The target was a Nudix hydrolase domain-containing protein from Betaproteobacteria.

Target sequence: MKKIPISIQVIIFCDDKNILLLQRKDNPNYWQSVTGSIEKDESPKECAGREVFEETGLIVNDYNFYSLNQRNQYQIYPEWKHRYDENVSTNIEHLFALQLPKKEHIIINPQEHVEYIWTDLEDAIKKVFSWTNRNALINFKKFYE

Starting antibody Fv, numbered sequentially along each chain: VH: EVKLLESGPGLVAPSESLSITCTISGFSMKYSIVSWIRQPPGKGLEWLGVIWNNGNAYFNSLFKSRLSITRDNSKSQVFLEMDSLQTDDTAMYYCAKPYNREDKVYWGQGTSVTVSS VL: EIVMTQSPKFMSTSIGDRVNITCKATQNINDNLTWYQQKPGQSPQALIFLASERFTGVPARFTGSGSGTDFTLTINNVKSEDLADYFCLQDKSTPKTFGSGTKLEIK

A model of the two together, with the target as the first chain:
Amino acid sequence: MKKIPISIQVIIFCDDKNILLLQRKDNPNYWQSVTGSIEKDESPKECAGREVFEETGLIVNDYNFYSLNQRNQYQIYPEWKHRYDENVSTNIEHLFALQLPKKEHIIINPQEHVEYIWTDLEDAIKKVFSWTNRNALINFKKFYE
Amino acid sequence: EVKLLESGPGLVAPSESLSITCTISGFSMKYSIVSWIRQPPGKGLEWLGVIWNNGNAYFNSLFKSRLSITRDNSKSQVFLEMDSLQTDDTAMYYCAKPYNREDKVYWGQGTSVTVSS
Amino acid sequence: EIVMTQSPKFMSTSIGDRVNITCKATQNINDNLTWYQQKPGQSPQALIFLASERFTGVPARFTGSGSGTDFTLTINNVKSEDLADYFCLQDKSTPKTFGSGTKLEIK
């Protein structure tokens, strides 16, 4: 079955406002928040919880996990269109946050990422690769200030 | 309460295979990531590999040609298999649940494996 | 693979003393370092994560410091129950690698 054009992003942060970023295995210059596509019969919130566990080992029900009530919509790049049904041209990305009381140890899944860091919001905004991740972090700053 | 318990053969002849079972209780297999570590007598710890809840396993490259890590979630069990044992594979073998939270650190008691003829 | 060099290999100390155990990584591991304690006949128990954060229930006399490549576990006011082997672990990259260990003896 082809990919579903609905995805999620999860901003993982601590009460001291440190942000978790993951370094991509396929491009080590690229840092990101947790992201992933919905699987069959999965809600965006269920997908966000699953991807958080699969990428970090964190169990969202142990913490404050919530929707940011925001979405990003973007054109699927031509080099990736083969992964979707022919009539699909855009992806919708739903935004979530996971709030931890303090930094946690992260269990990196080496299939997708090679390392992690905890960093402040301003550094995170500069460091993330994608415009959707960057915009989410910028809006997140305004959301809880 | 979370417990991990290793069960293995104790004594193995050189060139034969090792099979160790880790039985997990008190924790959902849906959220279980299990690592294997060994400790040769009087020496430090060696990380062997890890298996995720979905069965994907990753190995220390020094051992990967000889190792297999599998799981049976219906039995709450994770299995370590190692081929072509030599005397320097003699060690205490542990399974452990990696931690994410400051209060959730779990190791089994270990099982001793001696490789001798 | 990231090699962790731990020193000293063994140390003899007295109750009430202050002890420093060091680990040095061959590459920058940021703060991805865990300290373990292994008492005789027991499996390892975690003391410190993220280089400086104590696990719940770990006495305040255990402190961790450092970042990057150089890390220190400090045991203040050593007690008889601190007789153990101590290991560091880097978990920045796969394979995870341990330091060679420090055996702490109490005079």
């Amino acid at each position: 079955m082809k990919k579903i054009p609905i995805s999620i992003q999860v901003i993982i942060f601590c009460d001291d406002k440190n942000i978790l970023l993951l370094q991509r295995k396929d491009n080590p210059n690229y840092w990101q928040s947790v992201t992933g596509s919905i699987e069959k019969d999965e809600s965006p919130k269920e997908c966000a919880g699953r991807e958080v566990f699969e990428e970090t080992g964190l169990i969202v029900n142990d913490y404050n996990f919530y929707s940011l009530n925001q979405r990003n919509q973007y054109q699927i790049y031509p080099e990736w269109k083969h992964r979707y049904d022919e009539n699909v041209s855009t992806n919708i990305e739903h935004l979530f946050a996971l709030q931890l009381p303090k930094k946690e140890h992260i269990i990196i899944n080496p299939q997708e990422h090679v390392e992690y860091i905890w960093t402040d919001l301003e550094d995170a905004i500069k460091k993330v690769f994608s415009w959707t991740n960057r915009n989410a972090l910028i809006n997140f700053k305004k959301f809880y200030e | 309460e979370v417990k991990l318990l290793e069960s293995g053969p104790g004594l193995v002849a050189p060139s034969e295979s090792l099979s160790i079972t880790c039985t997990i209780s008190g924790f959902s297999m849906k959220y279980s990531i299990v690592s294997w570590i060994r400790q040769p007598p009087g020496k430090g710890l060696e990380w062997l590999g890890v298996i995720w809840n979905n069965g994907n396993a990753y190995f220390n490259s020094l051992f990967k040609s000889r190792l297999s890590i599998t799981r049976d979630n219906s039995k709450s069990q994770v299995f370590l298999e190692m081929d072509s044992l030599q005397t320097d594979d003699t060690a205490m073998y542990y399974c452990a649940k990696p931690y994410n939270r400051e209060d959730k650190v779990y190791w089994g008691q270990g099982t001793s494996v001696t490789v001798s003829s | 693979e990231i090699v962790m060099t731990q020193s000293p290999k063994f140390m003899s100390t007295s109750i009430g003393d202050r002890v420093n155990i060091t680990c040095k990584a061959t590459q920058n591991i940021n703060d991805n370092l865990t300290w373990y304690q292994q008492k005789p006949g027991q499996s390892p128990q975690a003391l410190i994560f993220l280089a400086s954060e104590r696990f719940t229930g770990v006495p305040a006399r255990f402190t961790g410091s450092g970042s990057g490549t150089d890390f220190t576990l400090t045991i203040n006011n050593v007690k008889s129950e601190d007789l153990a082997d101590y290991f560091c672990l880097q978990d920045k990259s796969t394979p995870k690698t341990f330091g060679s260990g420090t055996k702490l003896e109490i005079k």

All structures and binding outcomes here were predicted by computation, not measured.

## Variant 1: VL 91

The edit D to T at VL position 91, in CDR-L3, had an unfavorable predicted effect on binding. Aspartate had hydrogen-bonded to and rested against target H105, whereas threonine found no stable partner, suggesting that the carboxylate suited this histidine. The starting design remained the parent, the base for further edits.

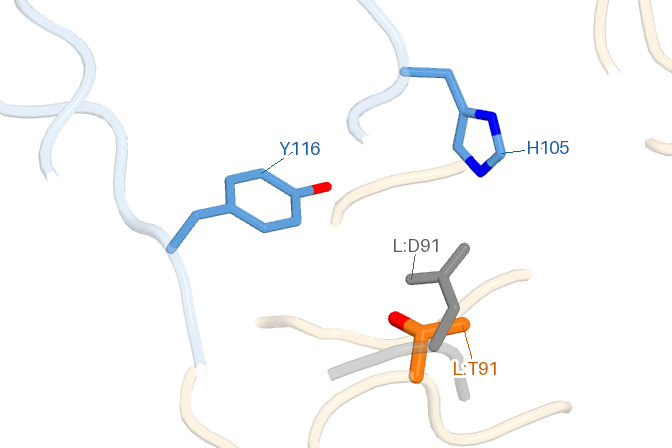
D (gray) to T (orange) at VL position 91, with target H105 and Y116 (blue). In every panel, a dashed line is a polar contact in that particular model; the text follows the consensus of the predictions, so the two can differ.

## Variant 2: VH 53

Relative to the parent, N to M at VH position 53, in CDR-H2, was predicted to strongly disfavor complex formation. Asparagine had lain against target F53. The longer methionine may have fitted poorly, but the variant could not be placed reliably, leaving the cause uncertain.

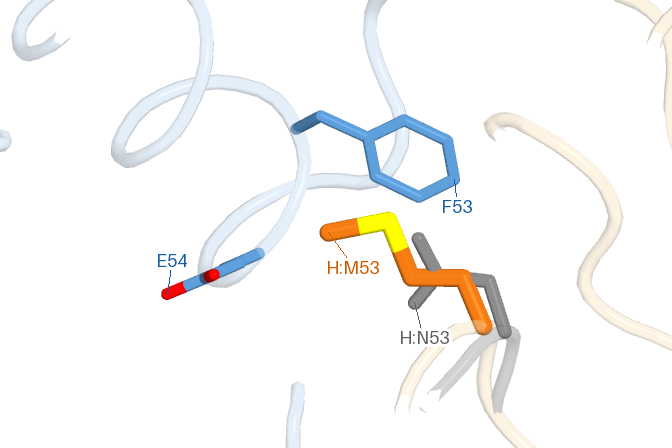
N to M at VH position 53, with target F53 and E54.

## Variant 3: VH 58

The binder carrying Y to F at VH position 58, in CDR-H2, outperformed the parent in predicted binding and replaced it. Removing the hydroxyl cost hydrogen bonds to target N109 and Q111, while the ring stayed against P110 and Q111. Those bonds may not have repaid the cost of shedding water, though the contacts alone did not explain the gain.

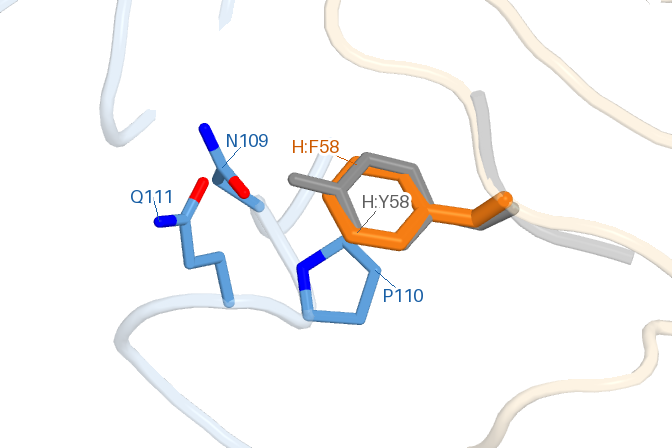
Y to F at VH position 58, with target N109, P110 and Q111.

## Variant 4: VH 98

With P to L at VH position 98, in CDR-H3, predicted binding improved. Proline had touched target I107; leucine reached H105 as well, and VL N32 regained contact with target Y116. The larger nonpolar side chain probably filled the space better. This variant became the parent.

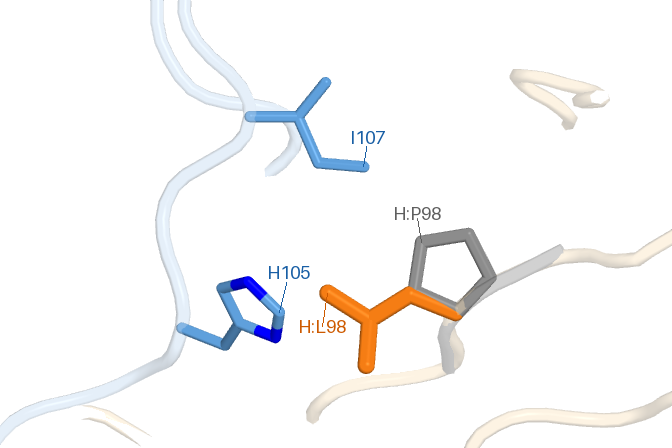
P to L at VH position 98, with target H105 and I107.

## Variant 5: VH 58 and 99

Together, F to Q at VH position 58 and Y to N at VH position 99, in CDR-H3, had a very unfavorable computed effect. Glutamine kept target P110 but lost Q111, and asparagine gave up tyrosine's glancing contact with target I59 and D62. Lost aromatic packing was a plausible cause, but neither edit was tested alone.

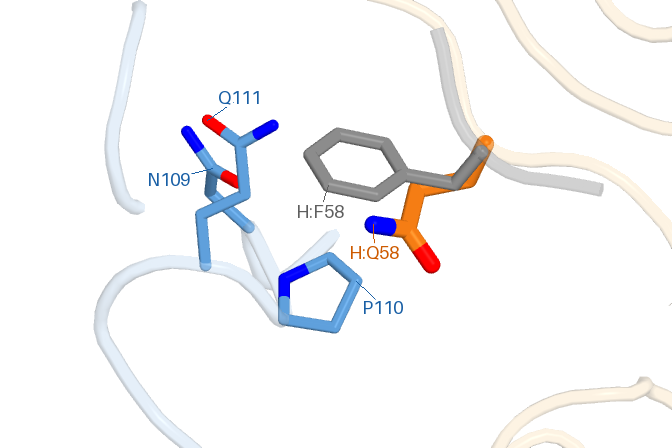
F to Q at VH position 58, with target N109, P110 and Q111.

## Variant 6: VH 100

N to H at VH position 100, in CDR-H3, left modelled complex formation about the same and was not kept. Histidine preserved asparagine's contacts with target L58, E104 and the H105 backbone, adding G57 and I107. VL N32 lost its hold on target Y116, however, so gains and losses may have cancelled.

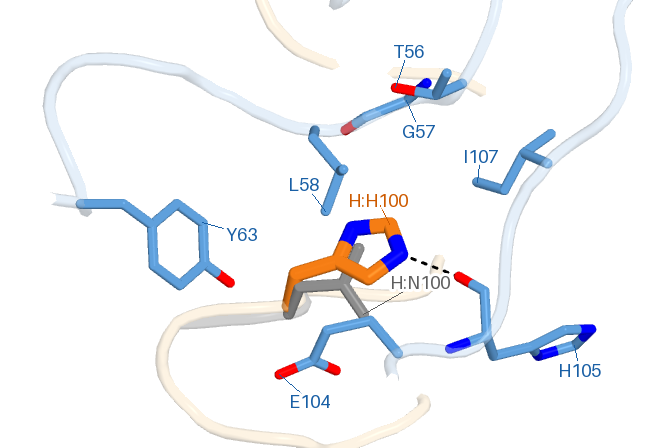
N to H at VH position 100, with target G57, L58, E104, H105 and I107.

## Variant 7: VH 33

The binder with I to Y at VH position 33, in CDR-H1, fell far below the parent in predicted binding. Isoleucine had nestled against hydrophobic target F53 and I107. Tyrosine was perhaps too bulky, although no trustworthy structure emerged to show this.

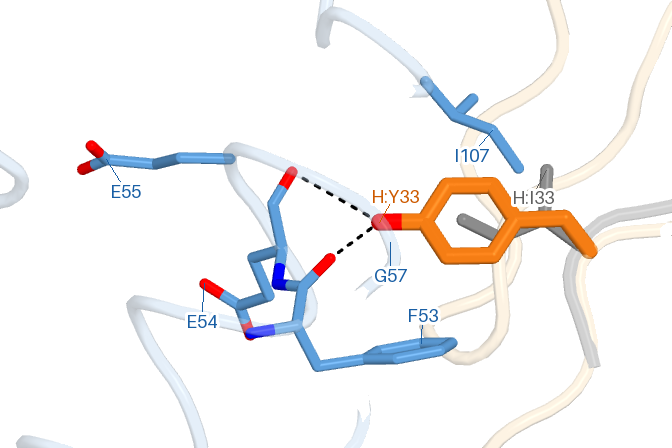
I to Y at VH position 33, with target F53, E54 and I107.

## Variant 8: VH 32 and VL 34

After S to F at VH position 32, in CDR-H1, and T to Q at VL position 34, in CDR-L1, predicted binding worsened sharply. The small originals had only grazed target F53 and H105, respectively. Either enlargement might have caused crowding, but the modelled complex was too uncertain to tell.

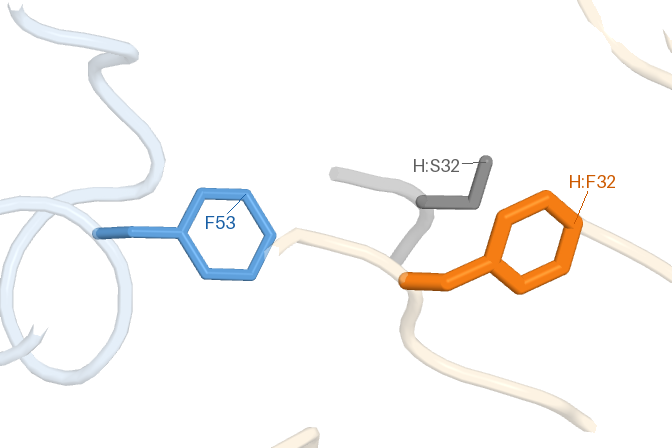
S to F at VH position 32, with target F53.

## Variant 9: VH 99 and 101

The CDR-H3 edits Y to R at VH position 99 and R to K at VH position 101 had little net effect on predicted binding. Arginine formed a salt bridge with target D62, which tyrosine had only brushed, and lysine preserved its predecessor's packing on D62. The new charge pair brought no evident advantage, and the parent stayed.

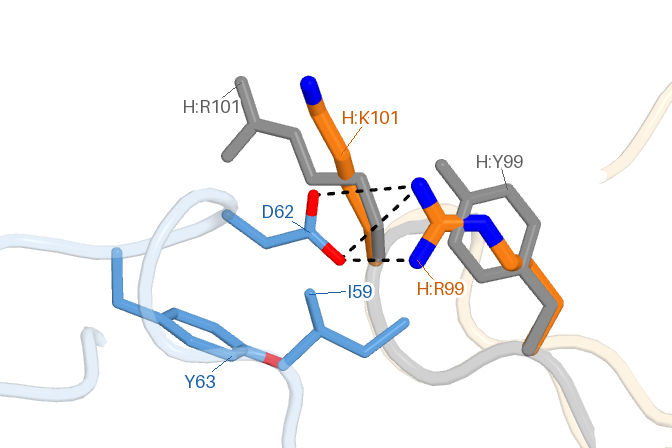
Y to R at VH position 99 and R to K at VH position 101, with target I59, D62 and Y63.

## Variant 10: VH 100 and VL 50

Relative to the parent, N to Q at VH position 100 with L to R at VL position 50, in CDR-L2, was predicted to favor complex formation. Asparagine had hydrogen-bonded to the target backbone at H105; the longer glutamine also reached it at T56 and G57. Leucine had leaned on target K103 and Y116, whereas arginine made a salt bridge with E115 and hydrogen bonds to Y116. Either set of polar contacts could have supplied the gain, and both edits were carried forward.

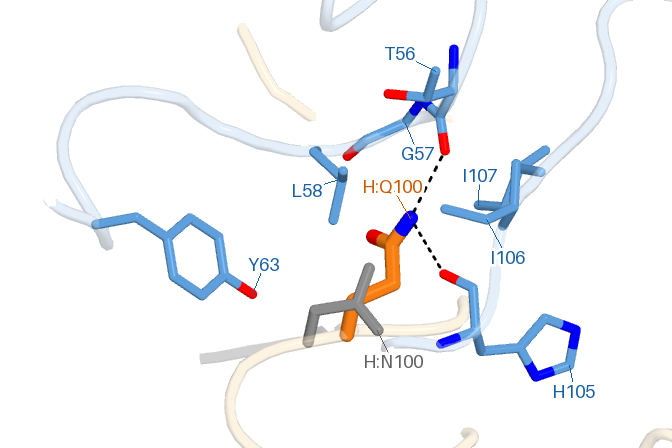
N to Q at VH position 100, with target T56, G57, L58, H105 and I107.

## Variant 11: VH 58 and 98

The binder carrying F to Y at VH position 58 and L to M at VH position 98 roughly matched the parent in predicted binding. Tyrosine restored the hydrogen bonds to target N109 and Q111, while methionine, nonpolar like leucine, still covered target H105 and I107. Opposing effects could not be excluded, and neither edit was kept.

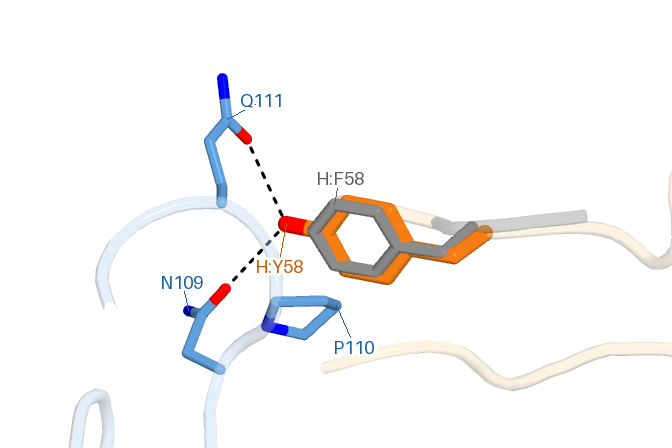
F to Y at VH position 58, with target N109, P110 and Q111.

## Variant 12: VH 52 and 53

With W to H at VH position 52 and N to V at VH position 53, both in CDR-H2, predicted binding worsened greatly. Tryptophan had spanned target I107 through P110 and hydrogen-bonded to the E54 backbone; histidine merely skimmed P110. Valine still met target F53, so losing the broad indole ring seemed the likelier cause, though it was not isolated.

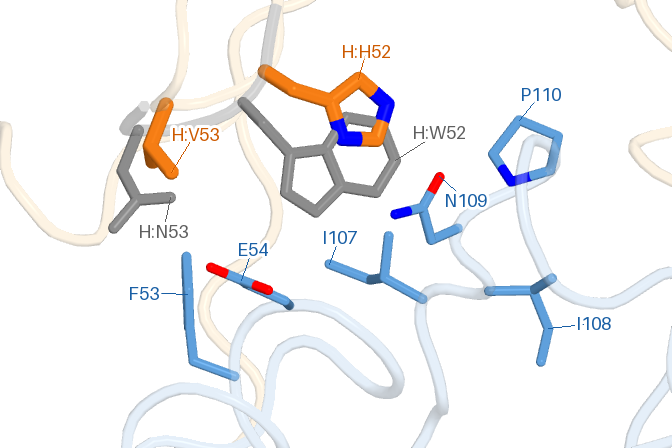
W to H at VH position 52 and N to V at VH position 53, with target F53, E54 and I107 through P110.

## Variant 13: VH 98

The computed effect of L to E at VH position 98 was strongly unfavorable. Leucine's packing against target H105 and I107 dwindled to a faint touch on I107, and neighboring VH Y99 switched from target D62 to H105. A carboxylate was probably costly to bury beside this hydrophobic surface.

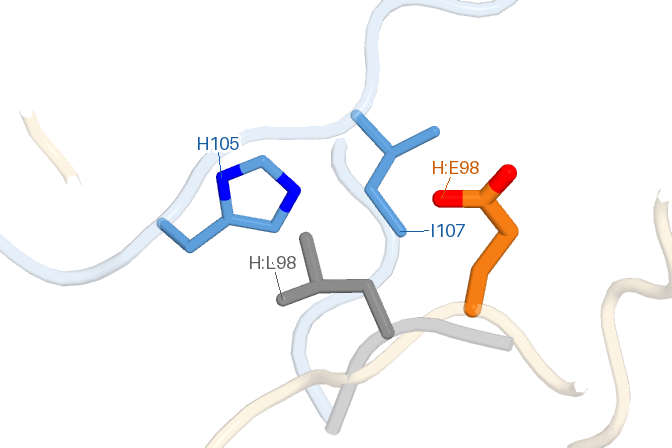
L to E at VH position 98, with target H105 and I107.

## Variant 14: VL 92

K to R at VL position 92, in CDR-L3, left predicted complex formation essentially unaffected and was not adopted. Both side chains made a salt bridge with target E115, suggesting that either positive group could serve.

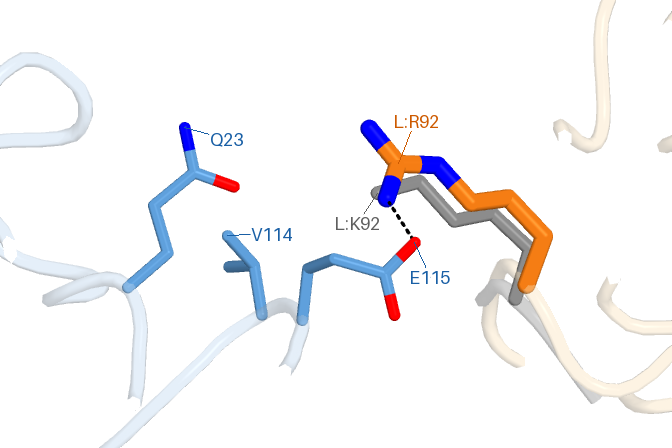
K to R at VL position 92, with target Q23, V114 and E115.

## Variant 15: VH 54 and 101

The binder with N to F at VH position 54, in CDR-H2, and R to K at VH position 101 was about level with the parent in predicted binding. Phenylalanine, like asparagine, hardly reached target E54. Lysine stayed against target D62 but traded the salt bridge for a backbone hydrogen bond with Y63, perhaps an even exchange. The parent was retained.

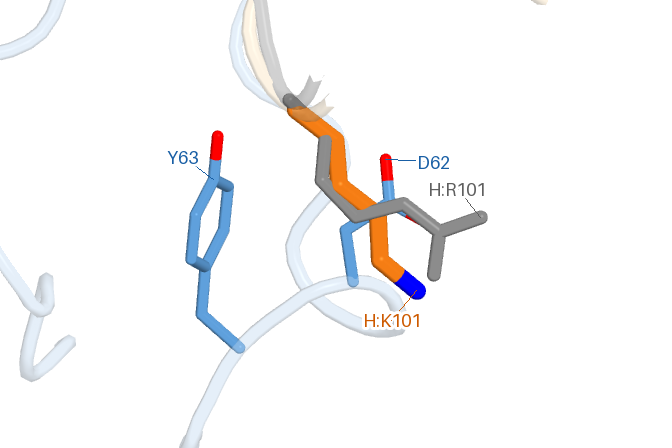
R to K at VH position 101, with target D62 and Y63.

## Variant 16: VH 53 and VL 94

After N to M at VH position 53 and T to L at VL position 94, in CDR-L3, predicted binding worsened. Methionine kept target F53 and added E54, while leucine settled against target P110, which threonine had scarcely touched. These added contacts did not explain the decline, though the methionine edit had also fared badly alone.

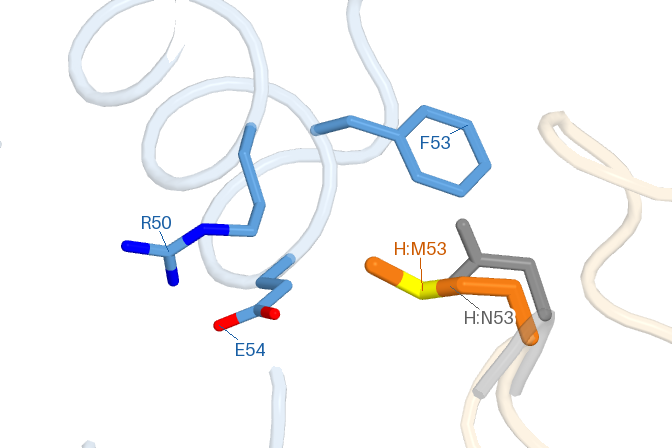
N to M at VH position 53, with target R50, F53 and E54.

## What the predictions favored

Variant 10 was the best design, with far better predicted binding than the start and a confidently modelled interface. It carried Y to F at position 58, P to L at position 98 and N to Q at position 100 in VH, plus L to R at position 50 in VL.

Final sequence: VH: EVKLLESGPGLVAPSESLSITCTISGFSMKYSIVSWIRQPPGKGLEWLGVIWNNGNAFFNSLFKSRLSITRDNSKSQVFLEMDSLQTDDTAMYYCAKLYQREDKVYWGQGTSVTVSS VL: EIVMTQSPKFMSTSIGDRVNITCKATQNINDNLTWYQQKPGQSPQALIFRASERFTGVPARFTGSGSGTDFTLTINNVKSEDLADYFCLQDKSTPKTFGSGTKLEIK

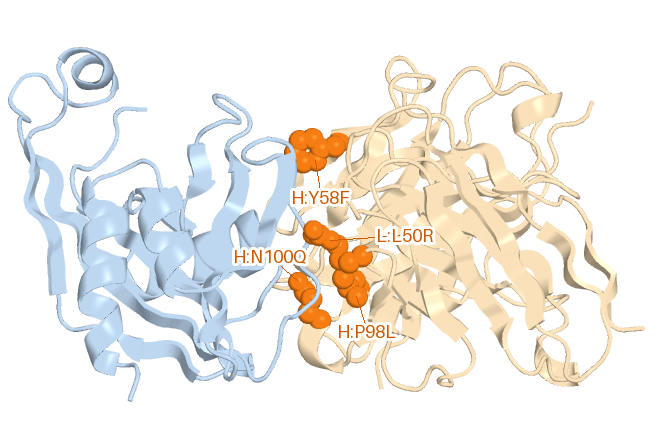
The final complex, with the target pale blue, the binder pale orange and side chains differing from the start as orange spheres.

The predictions favored nonpolar cover for target F53, I59, I107 and P110. This came from aromatic rings at VH Y31, W52 and F58 and aliphatic side chains at VH I33 and L98.

Around that patch, they favored matched polar partners: VL D91 for target H105, a positive side chain at VH 101 near target D62, and lysine or arginine at VL 92 for target E115. VH Q100, bonding to the target backbone, and VL R50, engaging target E115 and Y116, were favored as a pair.

The predictions argued against a negative charge at VH 98, a bulky ring at VH 33, and the tested replacements of VH N53 and VL D91. Paired edits also cautioned against shrinking VH W52, removing the rings at VH 58 and 99, or enlarging VH S32 and VL T34. Extra contacts alone did not reliably improve predicted binding.